# Side-chain substitutions in a nanobody against Giardia ribosomal protein S25

The target is 40S ribosomal protein S25 from Giardia.

Target sequence: MSSKKWTKKAVKEKVDYPTLFADEAAMNEALKFIKNSKCITHTQICERLRVSVALAKRVMRQLVKSGDFAIVSKSSRMTIFKNMTKKE

Starting nanobody, numbered sequentially rather than by an antibody scheme: DVQLVESGGGLVQAGGSLRLSCAASGFTIGKADMNWGRQAPGKGREWVSDFGAGDGDIYYASSVKGRFTISRDNAKNTLYLQMNNLKPEDTALYYCVKFTLINYRLILVWGQGTQVTVSS

Here is the predicted structure of the unmutated complex.
């Protein structure tokens, strides 16, 4: 019935990271980087420590739920998070 | 008290299918971020698929997308991985993982895994 869905470039939104568990040290460094940041985006996390967007989203979801970060800008392209535990 | 038990592995020929199960206890699987990972002999651990808490954002590694399907049965507190069109390079120990972030520390709980062997 309504199966005329768009499928052009369907895979470009799902950026894979090469290895989750072999990069545990990188993940811990990413968490330290996030903790010390005033503002951050998913892209900055991925670029700095080469973790996947999926993992970055999972981490930031938990940090927003805990109140450590808050969403201060959200668009279709990116979400900007502010560290609510760092006044400076 | 958090426990993950994987099952469903085995020996299968290339092109075949297997369905892995991960029975969870000690927590509600629908409220947790869950993952399937794998480790081939002599290689590092590799991410396979994620199923996010709540609404359930789903992601796949590019090497398995289109062939593997992750699913969750909240009533049975069980995570699944349907693996179709298996290839020899899919041979690995497969395990499920619960992700928890506490005070900027990543805590992983994982089971002992279930072996999948794909012969050519």

Nothing here is measured in a laboratory: every structure is predicted, and every effect is judged from the computed interface.

## 1. Asp33Tyr

Asp33Tyr is expected to leave binding about as it is. In the binder's CDR1, Asp33 lies against target Arg58, forms a salt bridge with Arg61 and hydrogen-bonds to Gln62. In a shifted pose, tyrosine rests against Arg58 and Gln62 and hydrogen-bonds to Arg61. The added packing may offset the lost charge pair. The starting design remains the incumbent, the best design so far.

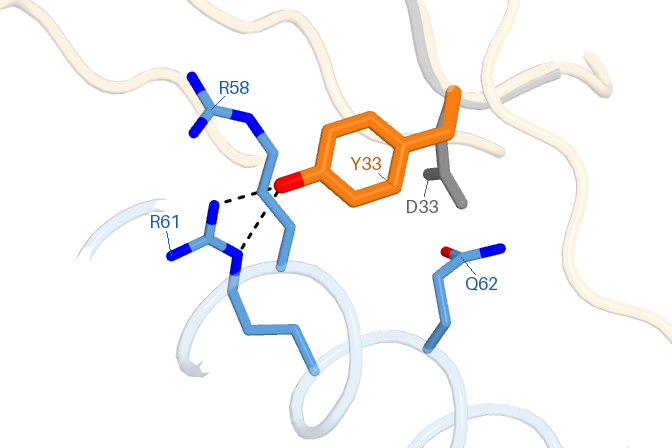
Asp33Tyr with the old binder laid onto the new pose, showing the old side chain in gray, the new one in orange, and target Arg58, Arg61 and Gln62 in blue. Throughout, dashed lines are the polar contacts of just the one model drawn; only those that persist from model to model count as bonds in the text.

## 2. Leu108Phe

The Leu108Phe change seems to make little difference to predicted binding. Leu108, in CDR3, has no consistent partner, whereas phenylalanine reaches target Phe21. The pose moves, and among other changes binder Leu106 gains target Leu31 while binder Leu101 loses target Val59. Gains and losses plausibly cancel, and Leu108 stays.

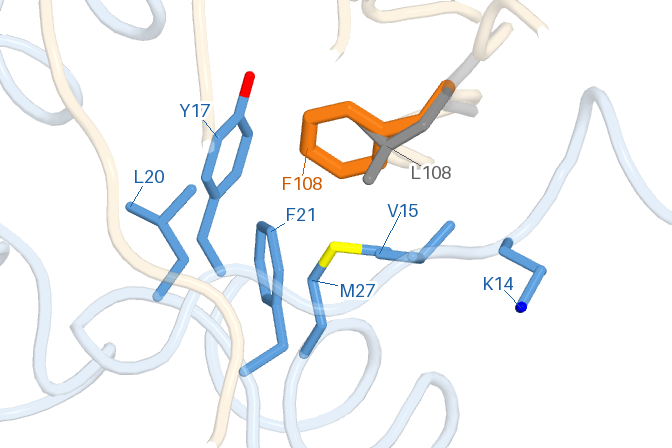
Leu108Phe near target Tyr17, Leu20 and Phe21, with the old binder laid onto the new pose.

## 3. Leu101Thr

The Leu101Thr variant is predicted to bind more weakly than the incumbent. Leu101 in CDR3 nestles among target Leu31, Val59, Gln62 and Leu63, all in helices, and its backbone hydrogen-bonds to Gln62. The variant cannot be placed reliably, so its contacts are unknown. Threonine is probably too small and polar for this largely hydrophobic patch.

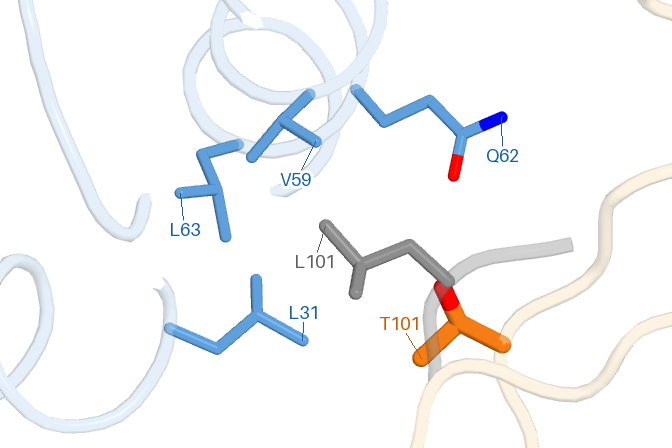
Leu101Thr laid onto the earlier design's pose, with target Leu31, Val59, Gln62 and Leu63.

## 4. Leu101Gln

With Leu101Gln, the modelled complex seems far more loosely bound. Again no trustworthy pose emerges. Glutamine has the length that threonine lacks, but it would bring an amide against target Leu31, Val59 and Leu63. Burying a polar group without hydrogen-bond partners is costly, which could explain both results at this position. The incumbent keeps leucine.

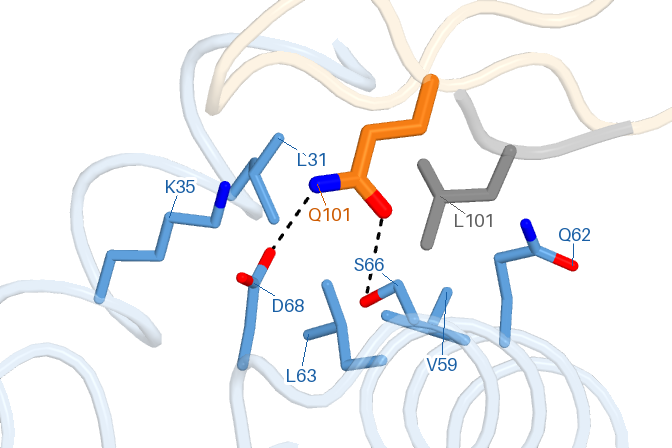
Leu101Gln among target Leu31, Val59, Gln62 and Leu63.

## 5. Phe99Glu

As a result of Phe99Glu, predicted affinity decreases. Phe99, also in CDR3, lies against target Leu20, Leu55 and Arg58. The variant's placement is too uncertain to assign contacts. Glutamate could in principle pair with the arginine, but it is likely a poor replacement for an aromatic ring beside the leucines. Phe99 is retained.

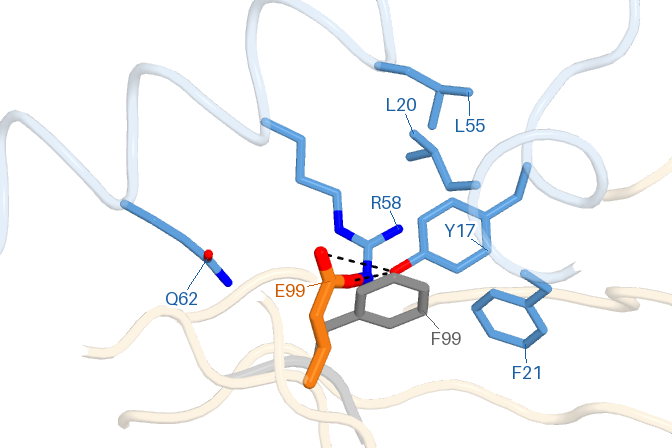
Phe99Glu with target Leu20, Phe21, Leu55 and Arg58.

## 6. Tyr104Lys

Tyr104Lys is expected to leave binding roughly unchanged. The CDR3 tyrosine spreads over target Ile34, Lys35, Leu63, Asp68 and Phe69, while lysine only grazes Leu31 and Lys35. As the pose shifts, binder Asp33 and Leu101 give up some interactions, but binder Asn35 and Trp47 settle against target Phe21. That new packing may compensate, so a residue with broad contacts is not necessarily indispensable. The incumbent stands.

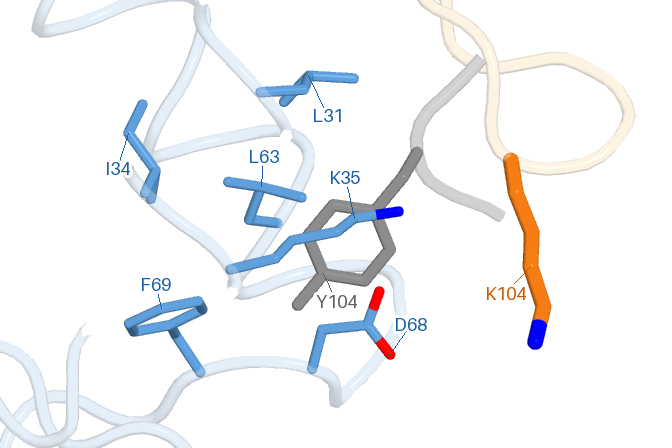
Tyr104Lys beside target Leu31, Ile34, Lys35 and Phe69.

## 7. Lys31Glu

The Lys31Glu change seems to help predicted binding. Lys31 in CDR1 makes no lasting contact, and glutamate just brushes target Lys65. The pose adjusts so that framework Trp47 meets target Phe21 and binder Tyr59 hydrogen-bonds to target Lys57. The direct contact is too light to explain much, but a negative charge plausibly suits a target stretch bearing Lys57, Arg58, Arg61 and Lys65. This variant becomes the incumbent.

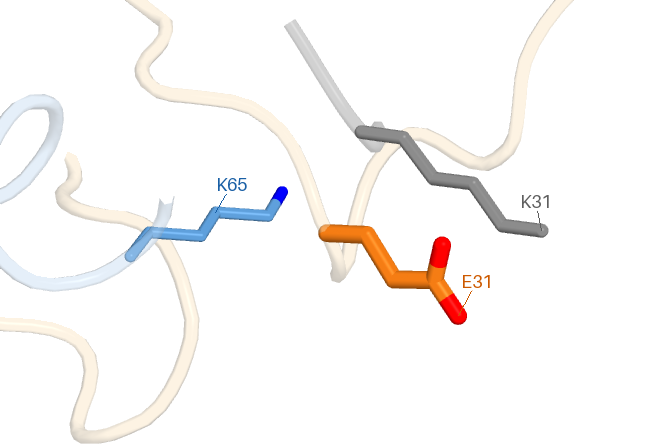
Lys31Glu and target Lys65.

## 8. Phe99Tyr

The binder carrying Phe99Tyr is computed to bind more weakly than the incumbent. In the current pose, Phe99 contacts target Leu55, Arg58, Val59 and Gln62, with a backbone hydrogen bond to Gln62. Tyrosine, in an altered pose, merely skims target Leu20, Phe21 and Gln62. The site apparently accommodates even an added hydroxyl poorly, and phenylalanine stays.

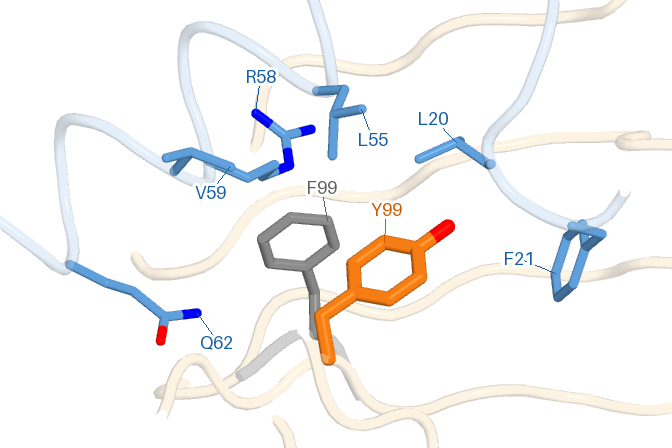
Phe99Tyr with target Leu20, Phe21, Leu55, Arg58 and Gln62.

## 9. Gly52Lys

With Gly52Lys, the predicted complex seems more loosely bound. Gly52 in CDR2 lies just within reach of target Arg61, and the variant has no dependable pose. A long, positive side chain could crowd the interface or repel the arginine, and losing glycine could also strain the loop. These causes cannot be separated here. The substitution is dropped.

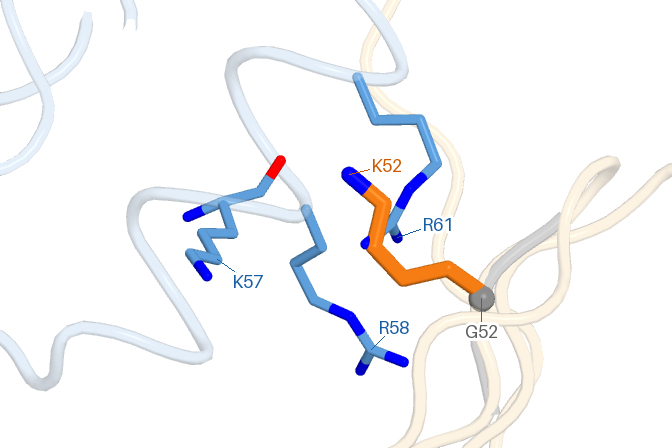
Gly52Lys laid onto the earlier design's pose, with target Lys57, Arg58 and Arg61.

## 10. Ala53Gly

After Ala53Gly, computed affinity holds. Alanine at this CDR2 position makes only glancing contact with target Arg61, and glycine makes similarly faint contact with target Lys65. The methyl group appears to contribute little, and the incumbent is unchanged.

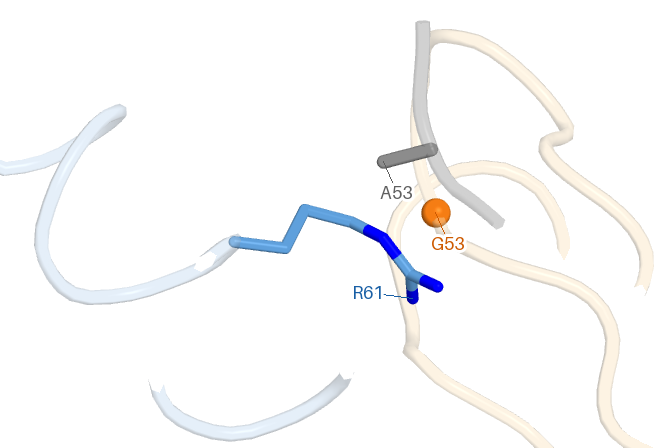
Ala53Gly near target Arg61.

## 11. Asn35Asp

Asn35Asp is expected to leave binding much as it is. In CDR1, Asn35 hydrogen-bonds to target Arg58, and aspartate turns this into a salt bridge. However, the pose shifts, separating binder Asp57 from target Arg61 and binder Tyr59 from target Ala54. The new charge pair seems to come at the price of an existing one, and it is not carried forward.

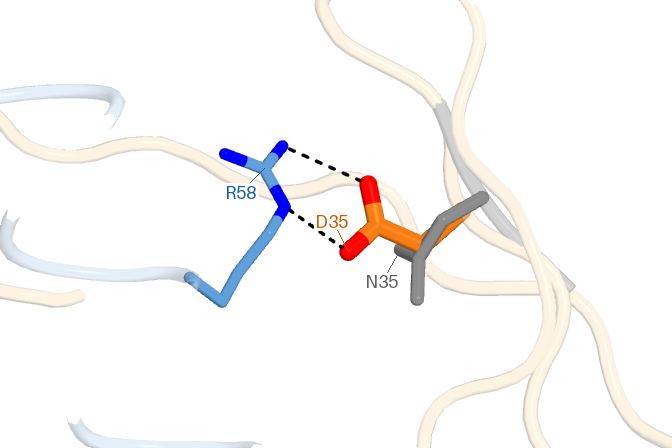
Asn35Asp and target Arg58, with the old binder laid onto the new pose.

## 12. Asp50Glu

The Asp50Glu change seems to hurt modelled binding. Asp50 in CDR2 sits against target Arg58 and forms a salt bridge with it. The longer glutamate bridges to both Arg58 and Arg61, but the pose moves and binder Asp33 and Asp57 lose their own bridges to Arg61. New contacts elsewhere, including a hydrogen bond from binder Tyr104 to target Asp68, apparently do not repay the disturbed network. Aspartate stays.

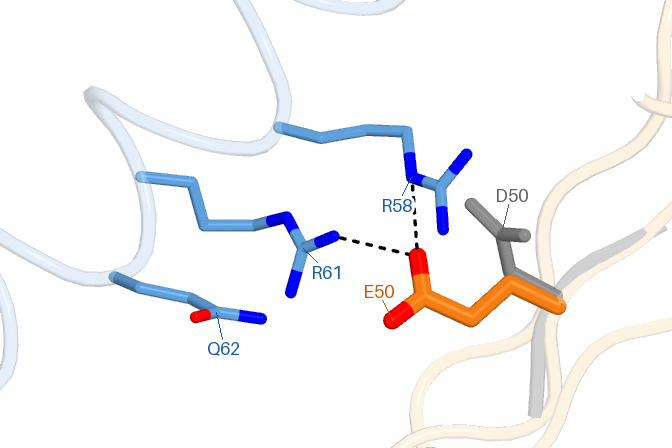
Asp50Glu with target Arg58, Arg61 and Gln62, the old binder laid onto the new pose.

## 13. Leu101Ile

The Leu101Ile variant is predicted to bind more strongly than the incumbent. Leucine here touches target Leu31, Val59, Gln62 and Leu63. Isoleucine packs only against Leu31 and Val59, but makes the backbone hydrogen bond to Gln62 that the incumbent lacks. Its branch near the backbone may help position the loop. Threonine is branched in the same way, so hydrophobic bulk probably matters too. The new incumbent carries Lys31Glu + Leu101Ile.

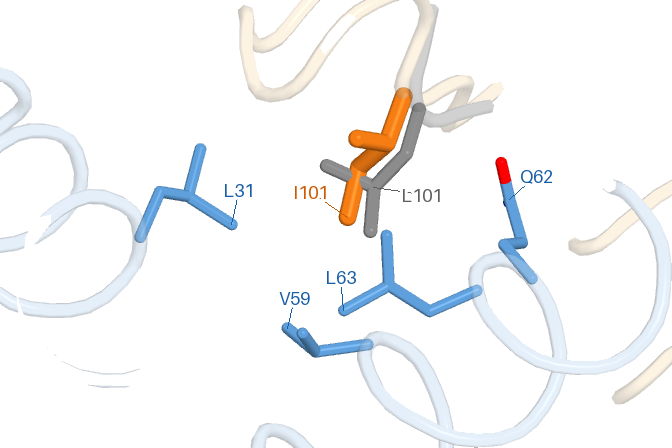
Leu101Ile among target Leu31, Val59, Gln62 and Leu63.

## 14. Phe99Asp

With Phe99Asp, the computed complex seems far more loosely bound. Aspartate keeps the backbone hydrogen bond to target Gln62, and adds a side-chain hydrogen bond to it and a salt bridge with Arg58. It loses the ring's packing against target Leu20 and Leu55. Together with the glutamate and tyrosine variants, this suggests that nonpolar contact is worth more here than added polar bonds. Phe99 remains.

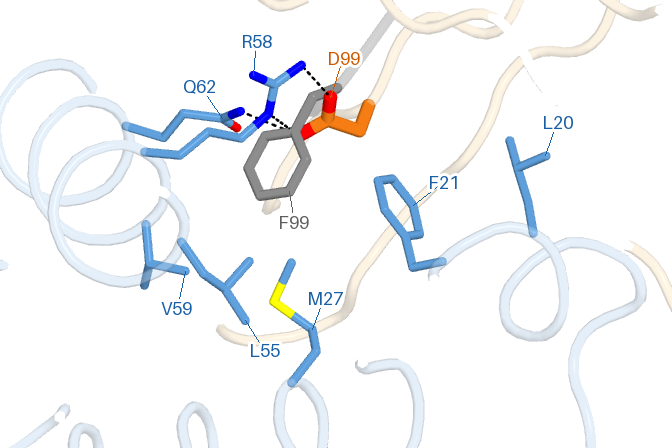
Phe99Asp with target Leu20, Leu55, Arg58 and Gln62.

## 15. Asn35Asp

When Asn35Asp is made in the present incumbent, predicted affinity holds. Binder Asn35 now rests against target Phe21, and aspartate preserves that contact while adding a salt bridge with target Arg58. The contacts do not explain the lack of gain, though the cost of stripping water from a carboxylate may offset the bridge. Asparagine is again retained.

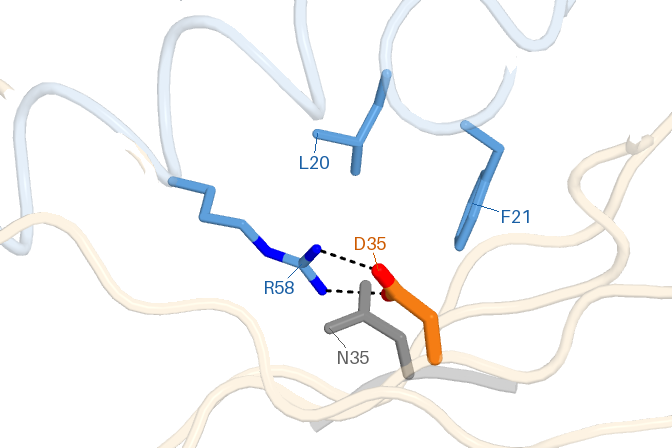
Asn35Asp beside target Leu20, Phe21 and Arg58.

## 16. Ile58Glu

Ile58Glu is expected to improve binding. The binder's Ile58, in CDR2, only brushes the target's Arg58, and glutamate has no persistent contact at all. Elsewhere, binder Asn35 gains packing against target Tyr17. Direct contacts do not account for the result, but longer-range attraction to the basic target surface is a possible cause. The substitution joins the incumbent.

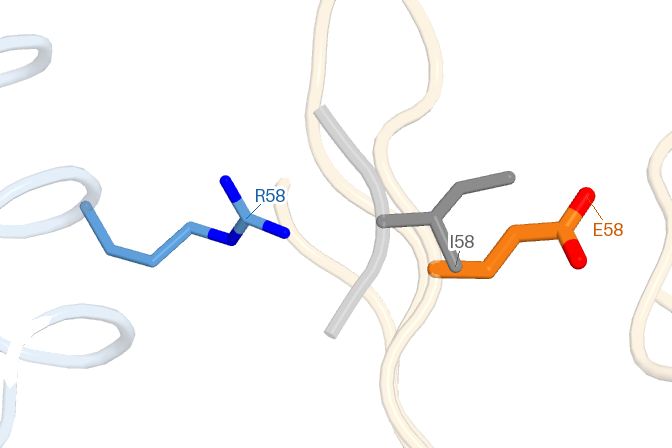
Binder substitution Ile58Glu and target Arg58.

## 17. Leu106Phe

The Leu106Phe change seems to hurt predicted binding. Leu106 in CDR3 fits against target Leu20, Glu24 and Met27. Phenylalanine gives up Glu24 and extends to target Leu31 and Val59, while binder Tyr104 gains Leu31 and binder Asn35 loses target Tyr17. The ring may intrude on surface already served by binder Ile101, so wider contact need not mean a better fit. Leucine stays.

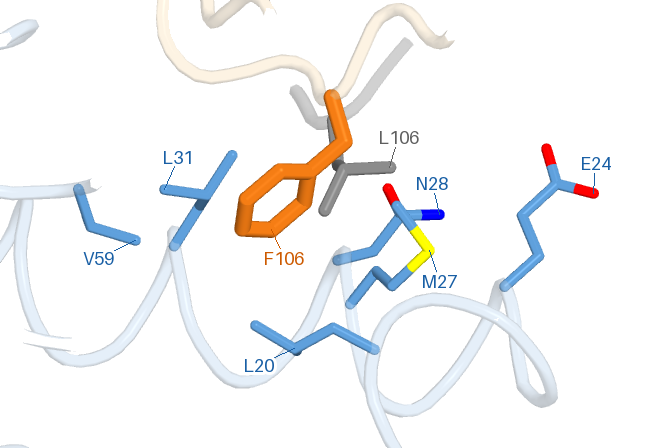
Leu106Phe with target Leu20, Glu24, Met27, Leu31 and Val59.

## 18. Asp57Gln

The binder with Asp57Gln is computed to bind more weakly than the incumbent. Its CDR2 backbone still hydrogen-bonds to target Arg58, but neutral glutamine cannot keep the aspartate's salt bridge with target Lys57. Binder Tyr59 also loses its hydrogen bond to that lysine, and binder Asn35 parts from target Tyr17. The carboxylate probably both attracts the lysine and holds it in place. Asp57 is kept.

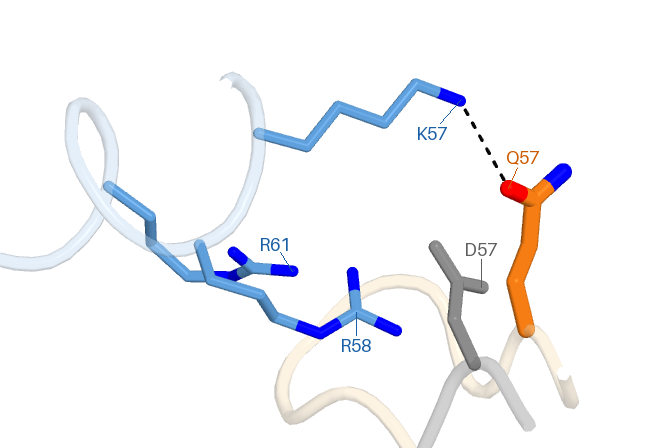
Binder substitution Asp57Gln with target Lys57, Arg58 and Arg61.

## The final design and what the target favors

The best design carries Lys31Glu + Ile58Glu + Leu101Ile. It is predicted to bind far better than the start, although its modelled interface is only moderately confident.

Final sequence: DVQLVESGGGLVQAGGSLRLSCAASGFTIGEADMNWGRQAPGKGREWVSDFGAGDGDEYYASSVKGRFTISRDNAKNTLYLQMNNLKPEDTALYYCVKFTIINYRLILVWGQGTQVTVSS

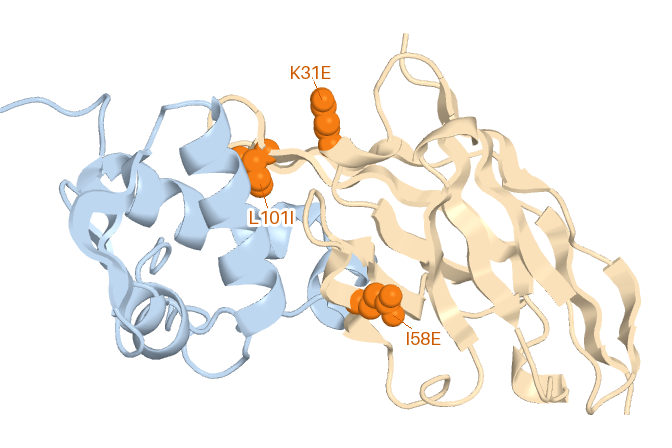
The whole final complex, with the target pale blue, the binder pale orange, and the side chains of binder Glu31, Glu58 and Ile101 as orange spheres.

The predictions favor hydrophobic CDR3 side chains of well-matched shape against the target's helices. Binder Phe99 covers target Leu20, Leu55 and Arg58, and binder Ile101 covers target Leu31 and Val59, with both backbones hydrogen-bonded to target Gln62. At binder position 106, leucine is preferred to the bulkier phenylalanine. Binder Asn35, Trp47, Val97, Leu108 and Trp110 gather around target Phe21. Positions 35 and 108, like 33 and 104, each tolerate the replacement tried.

Beside this packing, the predictions favor acidic residues facing the target's Lys57, Arg58 and Arg61. Binder Asp33, Asp50 and Asp57 supply the salt bridges, with a short side chain preferred at 50 and a negative charge at 57. Glutamates at binder positions 31 and 58 are favored despite little or no direct contact.

The changes to avoid, on these predictions, are polar groups at binder positions 99 and 101, lysine in place of Gly52, a longer acid at 50, a neutral amide at 57 and extra bulk at 106. Added negative charge appears useful at the rim of the interface, but not where it displaces hydrophobic packing.